The target is aminopyrimidine aminohydrolase from Pseudomonadota.

Target sequence: MTQSKTPLSERIRVASQPAWDGMQEHPFVTAIEADRLSDAEFRAYLIYECDFVETAMLIFGHMLVKAPGLEERRWLAGVLQALAVEQIGYFETTFAKLGITTEVRAKAMPPSVLAFRDGMLKIAAEGNYLDGVAIMLAAEWMYATWCSRAAKCTISNPVLKRWVDLHAEPEFLAQADWLRRQIDSATPALEPQLAASFRHALELEIDFHTAPLERTA

Starting minibinder: SISEEQKEQILRRARAIANSPEPGIFPFFAFFILLFRDNPESFTEEEKELVKRAARRRREALR

Predicted complex (target, then binder):
Amino acid sequence: MTQSKTPLSERIRVASQPAWDGMQEHPFVTAIEADRLSDAEFRAYLIYECDFVETAMLIFGHMLVKAPGLEERRWLAGVLQALAVEQIGYFETTFAKLGITTEVRAKAMPPSVLAFRDGMLKIAAEGNYLDGVAIMLAAEWMYATWCSRAAKCTISNPVLKRWVDLHAEPEFLAQADWLRRQIDSATPALEPQLAASFRHALELEIDFHTAPLERTA
Amino acid sequence: SISEEQKEQILRRARAIANSPEPGIFPFFAFFILLFRDNPESFTEEEKELVKRAARRRREALR
Repeated sequence: MTQSKTPLSERIRVASQPAWDGMQEHPFVTAIEADRLSDAEFRAYLIYECDFVETAMLIFGHMLVKAPGLEERRWLAGVLQALAVEQIGYFETTFAKLGITTEVRAKAMPPSVLAFRDGMLKIAAEGNYLDGVAIMLAAEWMYATWCSRAAKCTISNPVLKRWVDLHAEPEFLAQADWLRRQIDSATPALEPQLAASFRHALELEIDFHTAPLERTA
Repeated sequence: SISEEQKEQILRRARAIANSPEPGIFPFFAFFILLFRDNPESFTEEEKELVKRAARRRREALR
């Protein structure tokens, strides 16, 4: 045996390999890589992403209350500020630019988008601090991974191109790395629980990303 | 275009990052960068250079 062990974050990802591969090879992702995601599919996706911003704030809020110390709470407070001001502001400006009205945004969400919202929030609300970390790591790490790959492809839609590039930038990678270090510091006894939360989040993400493809077909 | 309030928020954060000895400790900056890149007409050339410098300093600190 070598001097080092496989980090817990890598073990839970490997334990979820079928769901991980399913997300990395998802038709939504391959459409982007092939420069074939339609404007209608992208608009639907942005609406569903915007809907999740408040849910993400609630997830990180649960983590803030349950966090083990001030260092974690300071980081989480920064994330909450970014969601509440920066990310919401981006969507409002972008929807105005794209002509996406409040009426369009207010339409009922597909079942898989609601299941993603409710499922992610349930895990954060009912689980421990690290369950919240695990579900957000699943989301951010899988995003960083496929976006880093897609950033090397031709993407004709400039808004989509910048969205993909942002998730491949060092800032986003560092955010995912922070969540990984939280998991890597956990007691090994938590591995089955964290792996289950991580996998569940990936399964919800897969269904979430299918919704834009179905609503416009 | 972006609102004057959003522009001021972006520039204030960029200035803080550009002047900080620890630019990596700031909150997530990425969506401000998306707004900046998507609305270049809202910024002067000097303001663009400030935002780009802040983004570069933060990127390097996070490597």

Every structure and outcome here is a model's prediction, and none is a laboratory measurement.

Step 1. In the binder, L35 rests against the target's Y90 and T93, and R59 against its P170. What does L35→F + R59→W do?

Prediction: The pair is predicted to weaken binding, so the starting design remains the current lead. The model cannot place the variant with confidence. Two bulky aromatic side chains may crowd the interface, but either swap could be responsible.

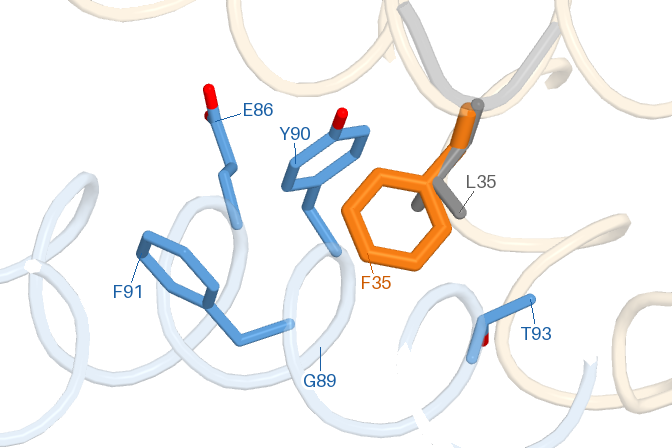
L35→F laid onto the earlier pose near target Y90 and T93, with the old side chain gray, the new one orange and target residues blue. Throughout, dashed lines are the polar contacts of just the one model drawn; a bond that most other predictions lack is treated as absent in the text.

Step 2. Binder Q6 hydrogen-bonds to target T93 and the backbone of G89, F28 touches A82 and E171, and R58 forms a salt bridge with E171. How does Q6→L + F28→G + R58→Y fare?

Prediction: This is a better predicted binder and becomes the current lead. L6 lies against target V85 and G89, a nonpolar patch that suits leucine. The backbone of G28 hydrogen-bonds to Q175, and Y58 keeps contact with E171. Binder P27 also reaches W75 and V79, perhaps because glycine lets the loop settle closer. The three swaps share the credit.

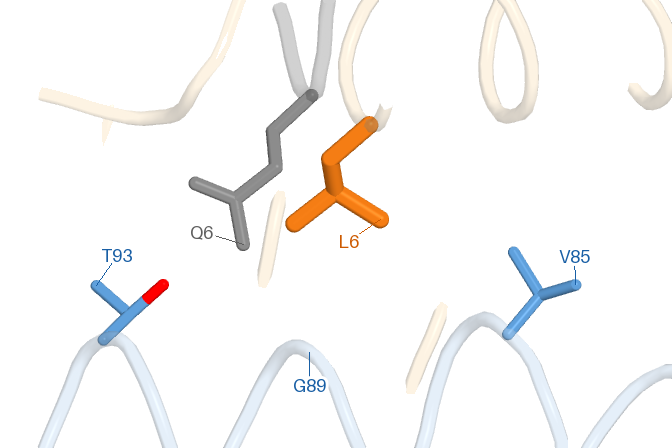
Q6→L beside target V85, G89 and T93.

Step 3. Binder L34 contacts target Y90, R162 and L166, while D38 pairs with the charge of R162. What follows from L34→A + D38→E?

Prediction: The swaps are predicted to improve binding, and both are kept. A34 still touches Y90 and L166. E38 retains the salt bridge, lies against Y90 and R162, and hydrogen-bonds to Y90 and, through a backbone contact, K97. The smaller alanine may leave room for the longer glutamate a helical turn away.

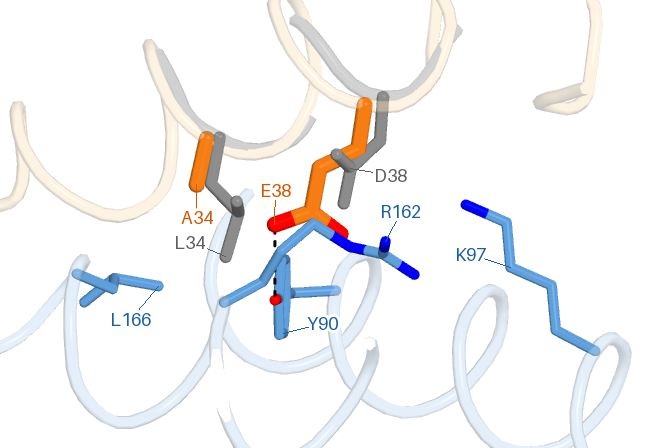
L34→A + D38→E among target Y90, K97, R162 and L166.

Step 4. Binder R13 and E38 form salt bridges with target E86 and R162, respectively. F31 sits among E86, Q87, Y90, W163 and L166. What happens with R13→Q + F31→W + E38→K?

Prediction: The variant is much less likely to bind, by the model, and is dropped. No reliable pose emerges. Plausible causes include the lost charge opposite E86, a larger ring in an enclosed site, and a lysine facing the positive R162 and K97.

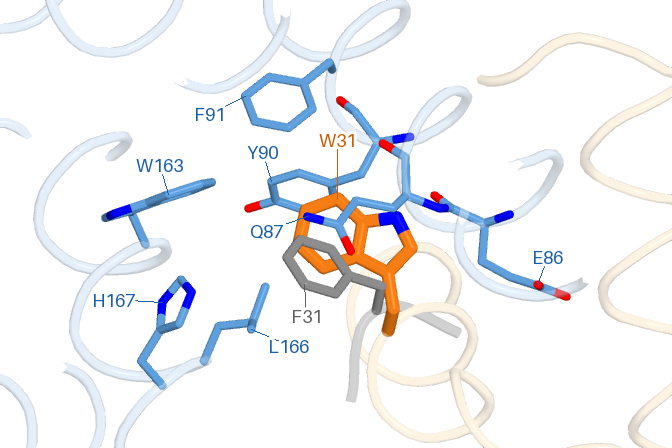
F31→W laid onto the earlier pose near target Q87, Y90, W163 and L166.

Step 5. Binder Q9 touches target V85, R13 pairs with E86, and A30 contacts E171 and F172. Where does Q9→S + R13→K + A30→V lead?

Prediction: The set is predicted to strengthen binding and gives the new current lead. K13 preserves the E86 salt bridge and hydrogen-bonds to Q81. V30 meets L166, E169 and F172, while S9 only grazes the target. The lysine's hydrogen bond or the valine's extra nonpolar surface may help, though neither is tested alone.

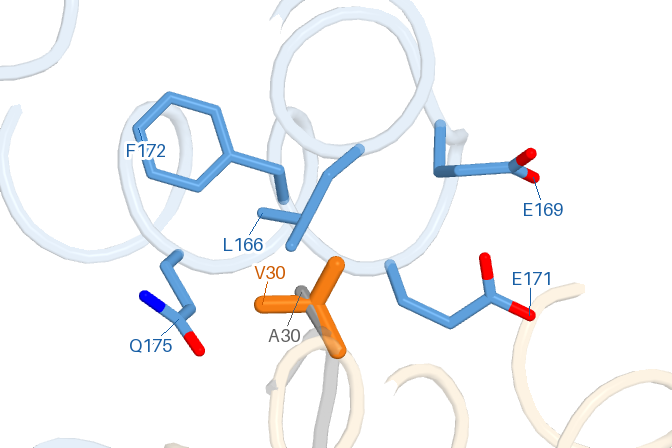
A30→V near target L166, E169, E171 and F172.

Step 6. Binder S1 and F26 only brush target T93 and W75, respectively, while L35 leans on E86 and Y90. What is the effect of S1→M + F26→I + L35→V?

Prediction: The result is more likely to bind, by the model, and all three swaps carry forward. M1 finds no lasting contact, I26 skims Q175, and V35 holds on to Y90. Elsewhere, binder S9 gains hydrogen bonds to Q81 and E86, and L6 reaches E86, although E38 loses Y90. The benefit may come indirectly, from a shift in how the first helix sits.

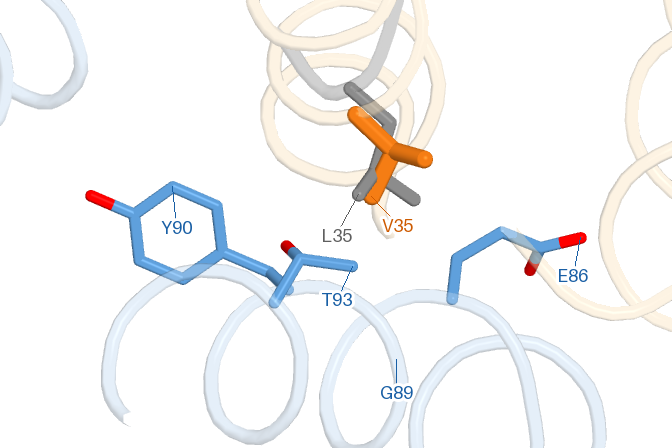
L35→V beside target E86 and Y90.

Step 7. Binder V30 contacts target L166, E171 and F172, and N39 lies just within reach of T93 and K97. What does V30→A + N39→F bring?

Prediction: This is a far poorer predicted binder, and the current lead stands. A30 keeps the same partners, and F39 settles against T93 and K97. Binder E38 loses its backbone hydrogen bond to K97, and I25 leaves W178. These small changes do not readily explain so large a drop.

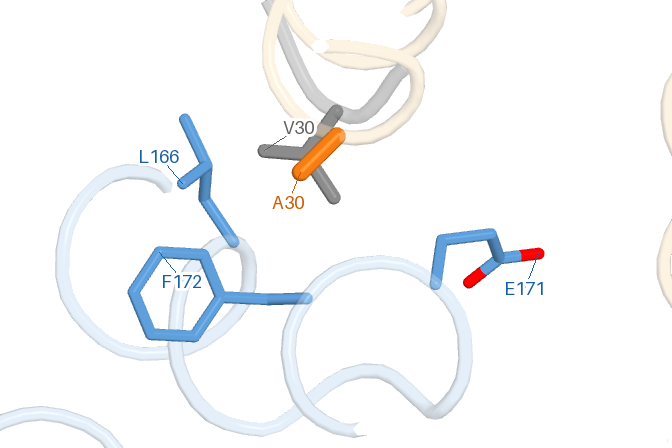
V30→A beside target L166, E171 and F172.

Step 8. Binder I10 grazes target E86, I25 touches A174 and W178, and F31 nestles among E86, Q87, Y90, W163 and L166. How does I10→L + I25→L + F31→Y compare?

Prediction: The swaps are predicted to impair binding severely and are discarded. L10 touches E86, and L25 meets W75 and W178. Y31 hydrogen-bonds to Q87 but loses Y90, W163 and L166, while binder L6 and S9 lose contacts with E86. Accommodating the added hydroxyl may pull the ring away from its nonpolar neighbours.

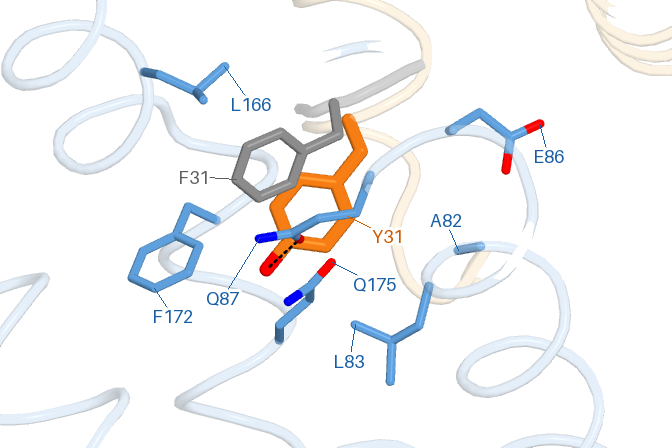
F31→Y near target E86, Q87 and L166.

Step 9. Binder I2 brushes target T93, Y58 rests on E171, and F31 occupies its site by Q87, Y90 and W163. What comes of I2→F + F31→Y + Y58→L?

Prediction: Binding is predicted to weaken sharply, leaving the current lead in place. F2 hardly engages T93, and L58 has no stable partner. Y31 again hydrogen-bonds to Q87 while giving up Y90 and W163. The repeat casts suspicion on tyrosine here, though losing the ring at 58 may also matter.

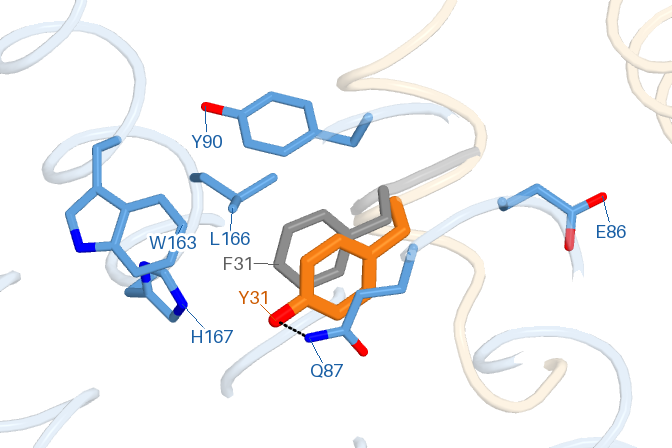
F31→Y among target E86, Q87, Y90, W163 and L166.

Step 10. Binder V30 touches target L166, E171 and F172, whereas A55 has no regular contact. What does V30→A + A55→K change?

Prediction: Predicted binding is about the same, and the swaps are not adopted. A30 keeps only F172, and K55 comes just within reach of E169 and E171. Alanine seems tolerable at 30, which points to N39→F as the likelier trouble in step 7, unless K55 is compensating here.

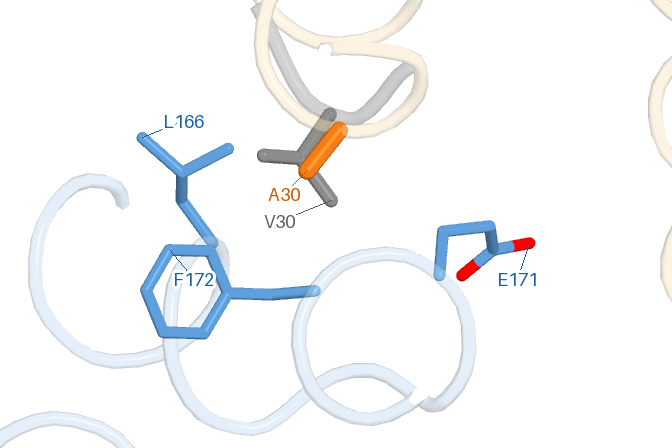
V30→A near target L166, E171 and F172.

Step 11. Binder V35 sits against target Y90, and Y58 against E171. How does V35→G + Y58→E turn out?

Prediction: The variant is far less likely to bind, by the model, and is set aside. G35 no longer holds Y90, and E58 scarcely meets E171. Glycine removes nonpolar surface and tends to destabilize helices, while glutamate brings like charges together. Either could account for the loss.

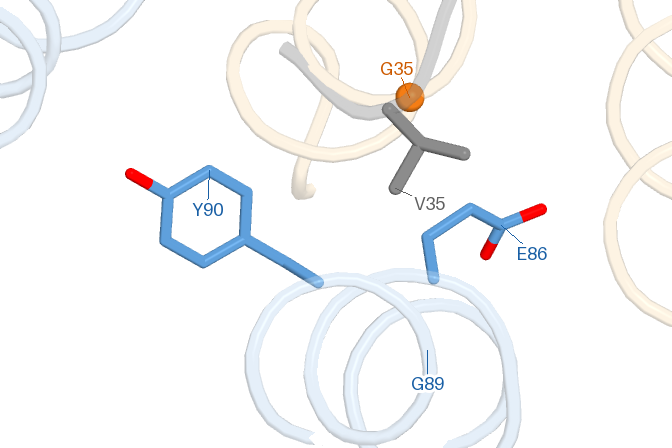
V35→G beside target E86, G89 and Y90.

Step 12. Binder I25 contacts target A174 and W178, F29 touches E171, and E38 engages both K97 and R162. What results from I25→G + F29→P + E38→D?

Prediction: Predicted binding is essentially unchanged, so the current lead stays. G25 only skims W75, P29 still touches E171, and D38 keeps just the R162 salt bridge. This suggests that the side chains at 25 and 29 are dispensable and that a shorter acid can serve at 38.

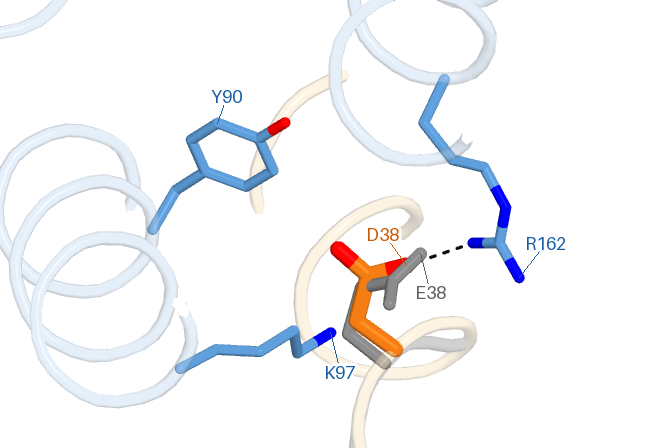
E38→D near target Y90, K97 and R162.

Step 13. Binder P27 fits against target W75, G78 and V79, F29 touches E171, and N39 brushes T93 and K97. What happens with P27→V + F29→Y + N39→W?

Prediction: The set is predicted to impair binding greatly and is not kept. The model finds no dependable placement. Losing proline may loosen the loop, or tryptophan may be too large at 39, but the causes cannot be separated.

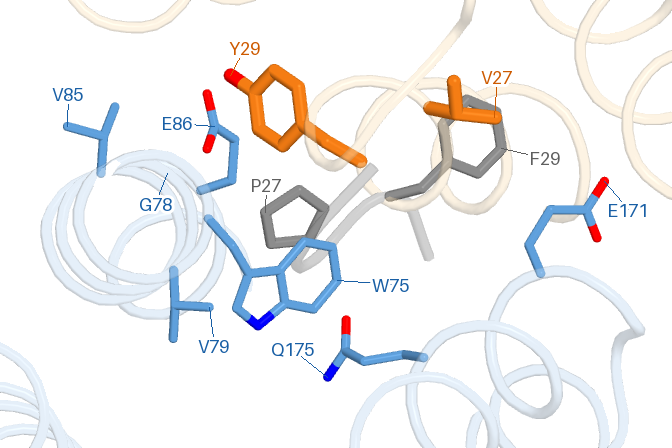
P27→V + F29→Y laid onto the earlier pose near target W75, G78, V79 and E171.

Step 14. Binder A34 touches target Y90, and E38 has a salt bridge with R162 and a backbone hydrogen bond with K97. What does A34→L + E38→D do?

Prediction: This is a much poorer predicted binder, so the current lead holds. L34 reaches Y90, R162, W163 and L166, and D38 keeps the glutamate's contacts. However, binder F31 loses L166, and R37 loses its salt bridge with E169. Since D38 was tolerated in step 12, leucine is the likelier cause, perhaps gaining contacts by displacing its neighbours. This agrees with step 3.

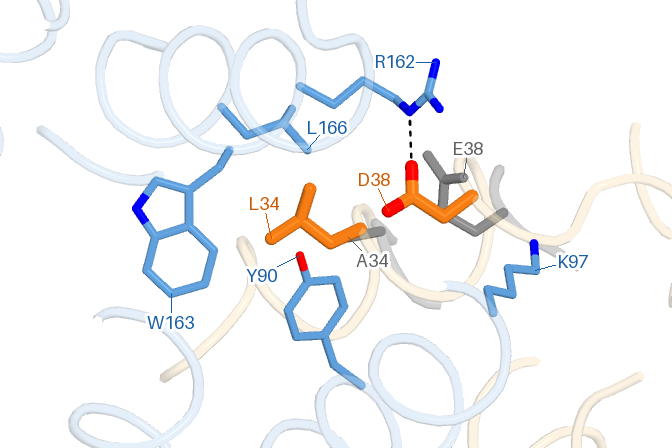
A34→L + E38→D among target Y90, K97, R162, W163 and L166.

Step 15. Binder V30 contacts target L166, E171 and F172, F31 lies among E86, Q87, Y90, W163 and L166, and N39 grazes T93 and K97. How does V30→A + F31→Q + N39→F fare?

Prediction: The combination is predicted to strengthen binding and becomes the current lead. Q31 touches A82 and hydrogen-bonds to Q87 and Q175. The backbones of binder F29 and A30 also bond to Q175, and F39 rests on T93 and T94. This variant differs from step 7 only by F31→Q, so that swap makes the difference in this setting. A slim, flexible amide probably satisfies the two target glutamines while letting the helix seat differently.

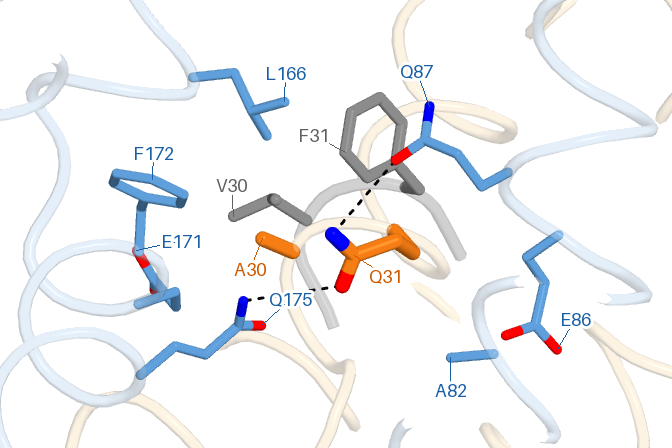
F31→Q + V30→A among target A82, Q87, L166, F172 and Q175.

Step 16. Binder K13 bonds to target Q81 and E86, A34 touches Y90 and L166, and R37 forms a salt bridge with E169. What follows from K13→R + A34→V + R37→D?

Prediction: The variant is far less likely to bind, by the model, and is dropped. Its pose is too uncertain to read. Arginine at 13 paired with E86 in earlier designs, so likelier causes are D37 repelling E169 or a branched valine crowding position 34.

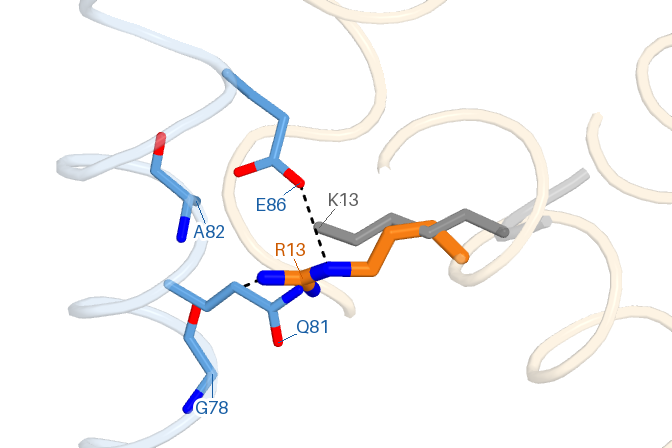
K13→R near target Q81 and E86.

The design from step 15 is the best overall, a far better predicted binder than the start, with a confidently modelled interface.

Final sequence: MISEELKESILRKARAIANSPEPGIIPGFAQFIAVFREFPESFTEEEKELVKRAARRYREALR

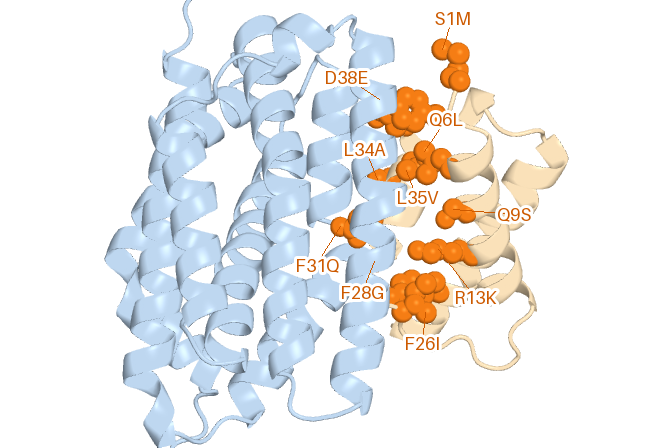
The final complex, with the target pale blue, the binder pale orange and side chains that differ from the start shown as orange spheres.

The predictions favor a binder whose second helix carries the centre of the interface. Glutamine at 31 has the most direct support, bonding to target Q87 and Q175. Around it, they favor small side chains: alanine or valine at 30 against L166 and F172, alanine at 34 against Y90 and L166, and valine at 35 against Y90.

They also favor complementary charges, with a positive residue at binder 13 for target E86, arginine at 37 for E169, and an acid at 38 for R162 and K97. At the edges, the best design places leucine at 6 on V85 and G89, proline at 27 on W75, G78 and V79, glycine at 28, and tyrosine at 58 on E171. Phenylalanine at 39 accompanies a predicted gain only alongside Q31.

The predictions disfavor tyrosine or tryptophan at 31, side chains larger than alanine at 34, glycine or phenylalanine at 35, and like charges facing target R162, E169 or E171. Because these swaps came in groups, each warning is an inference.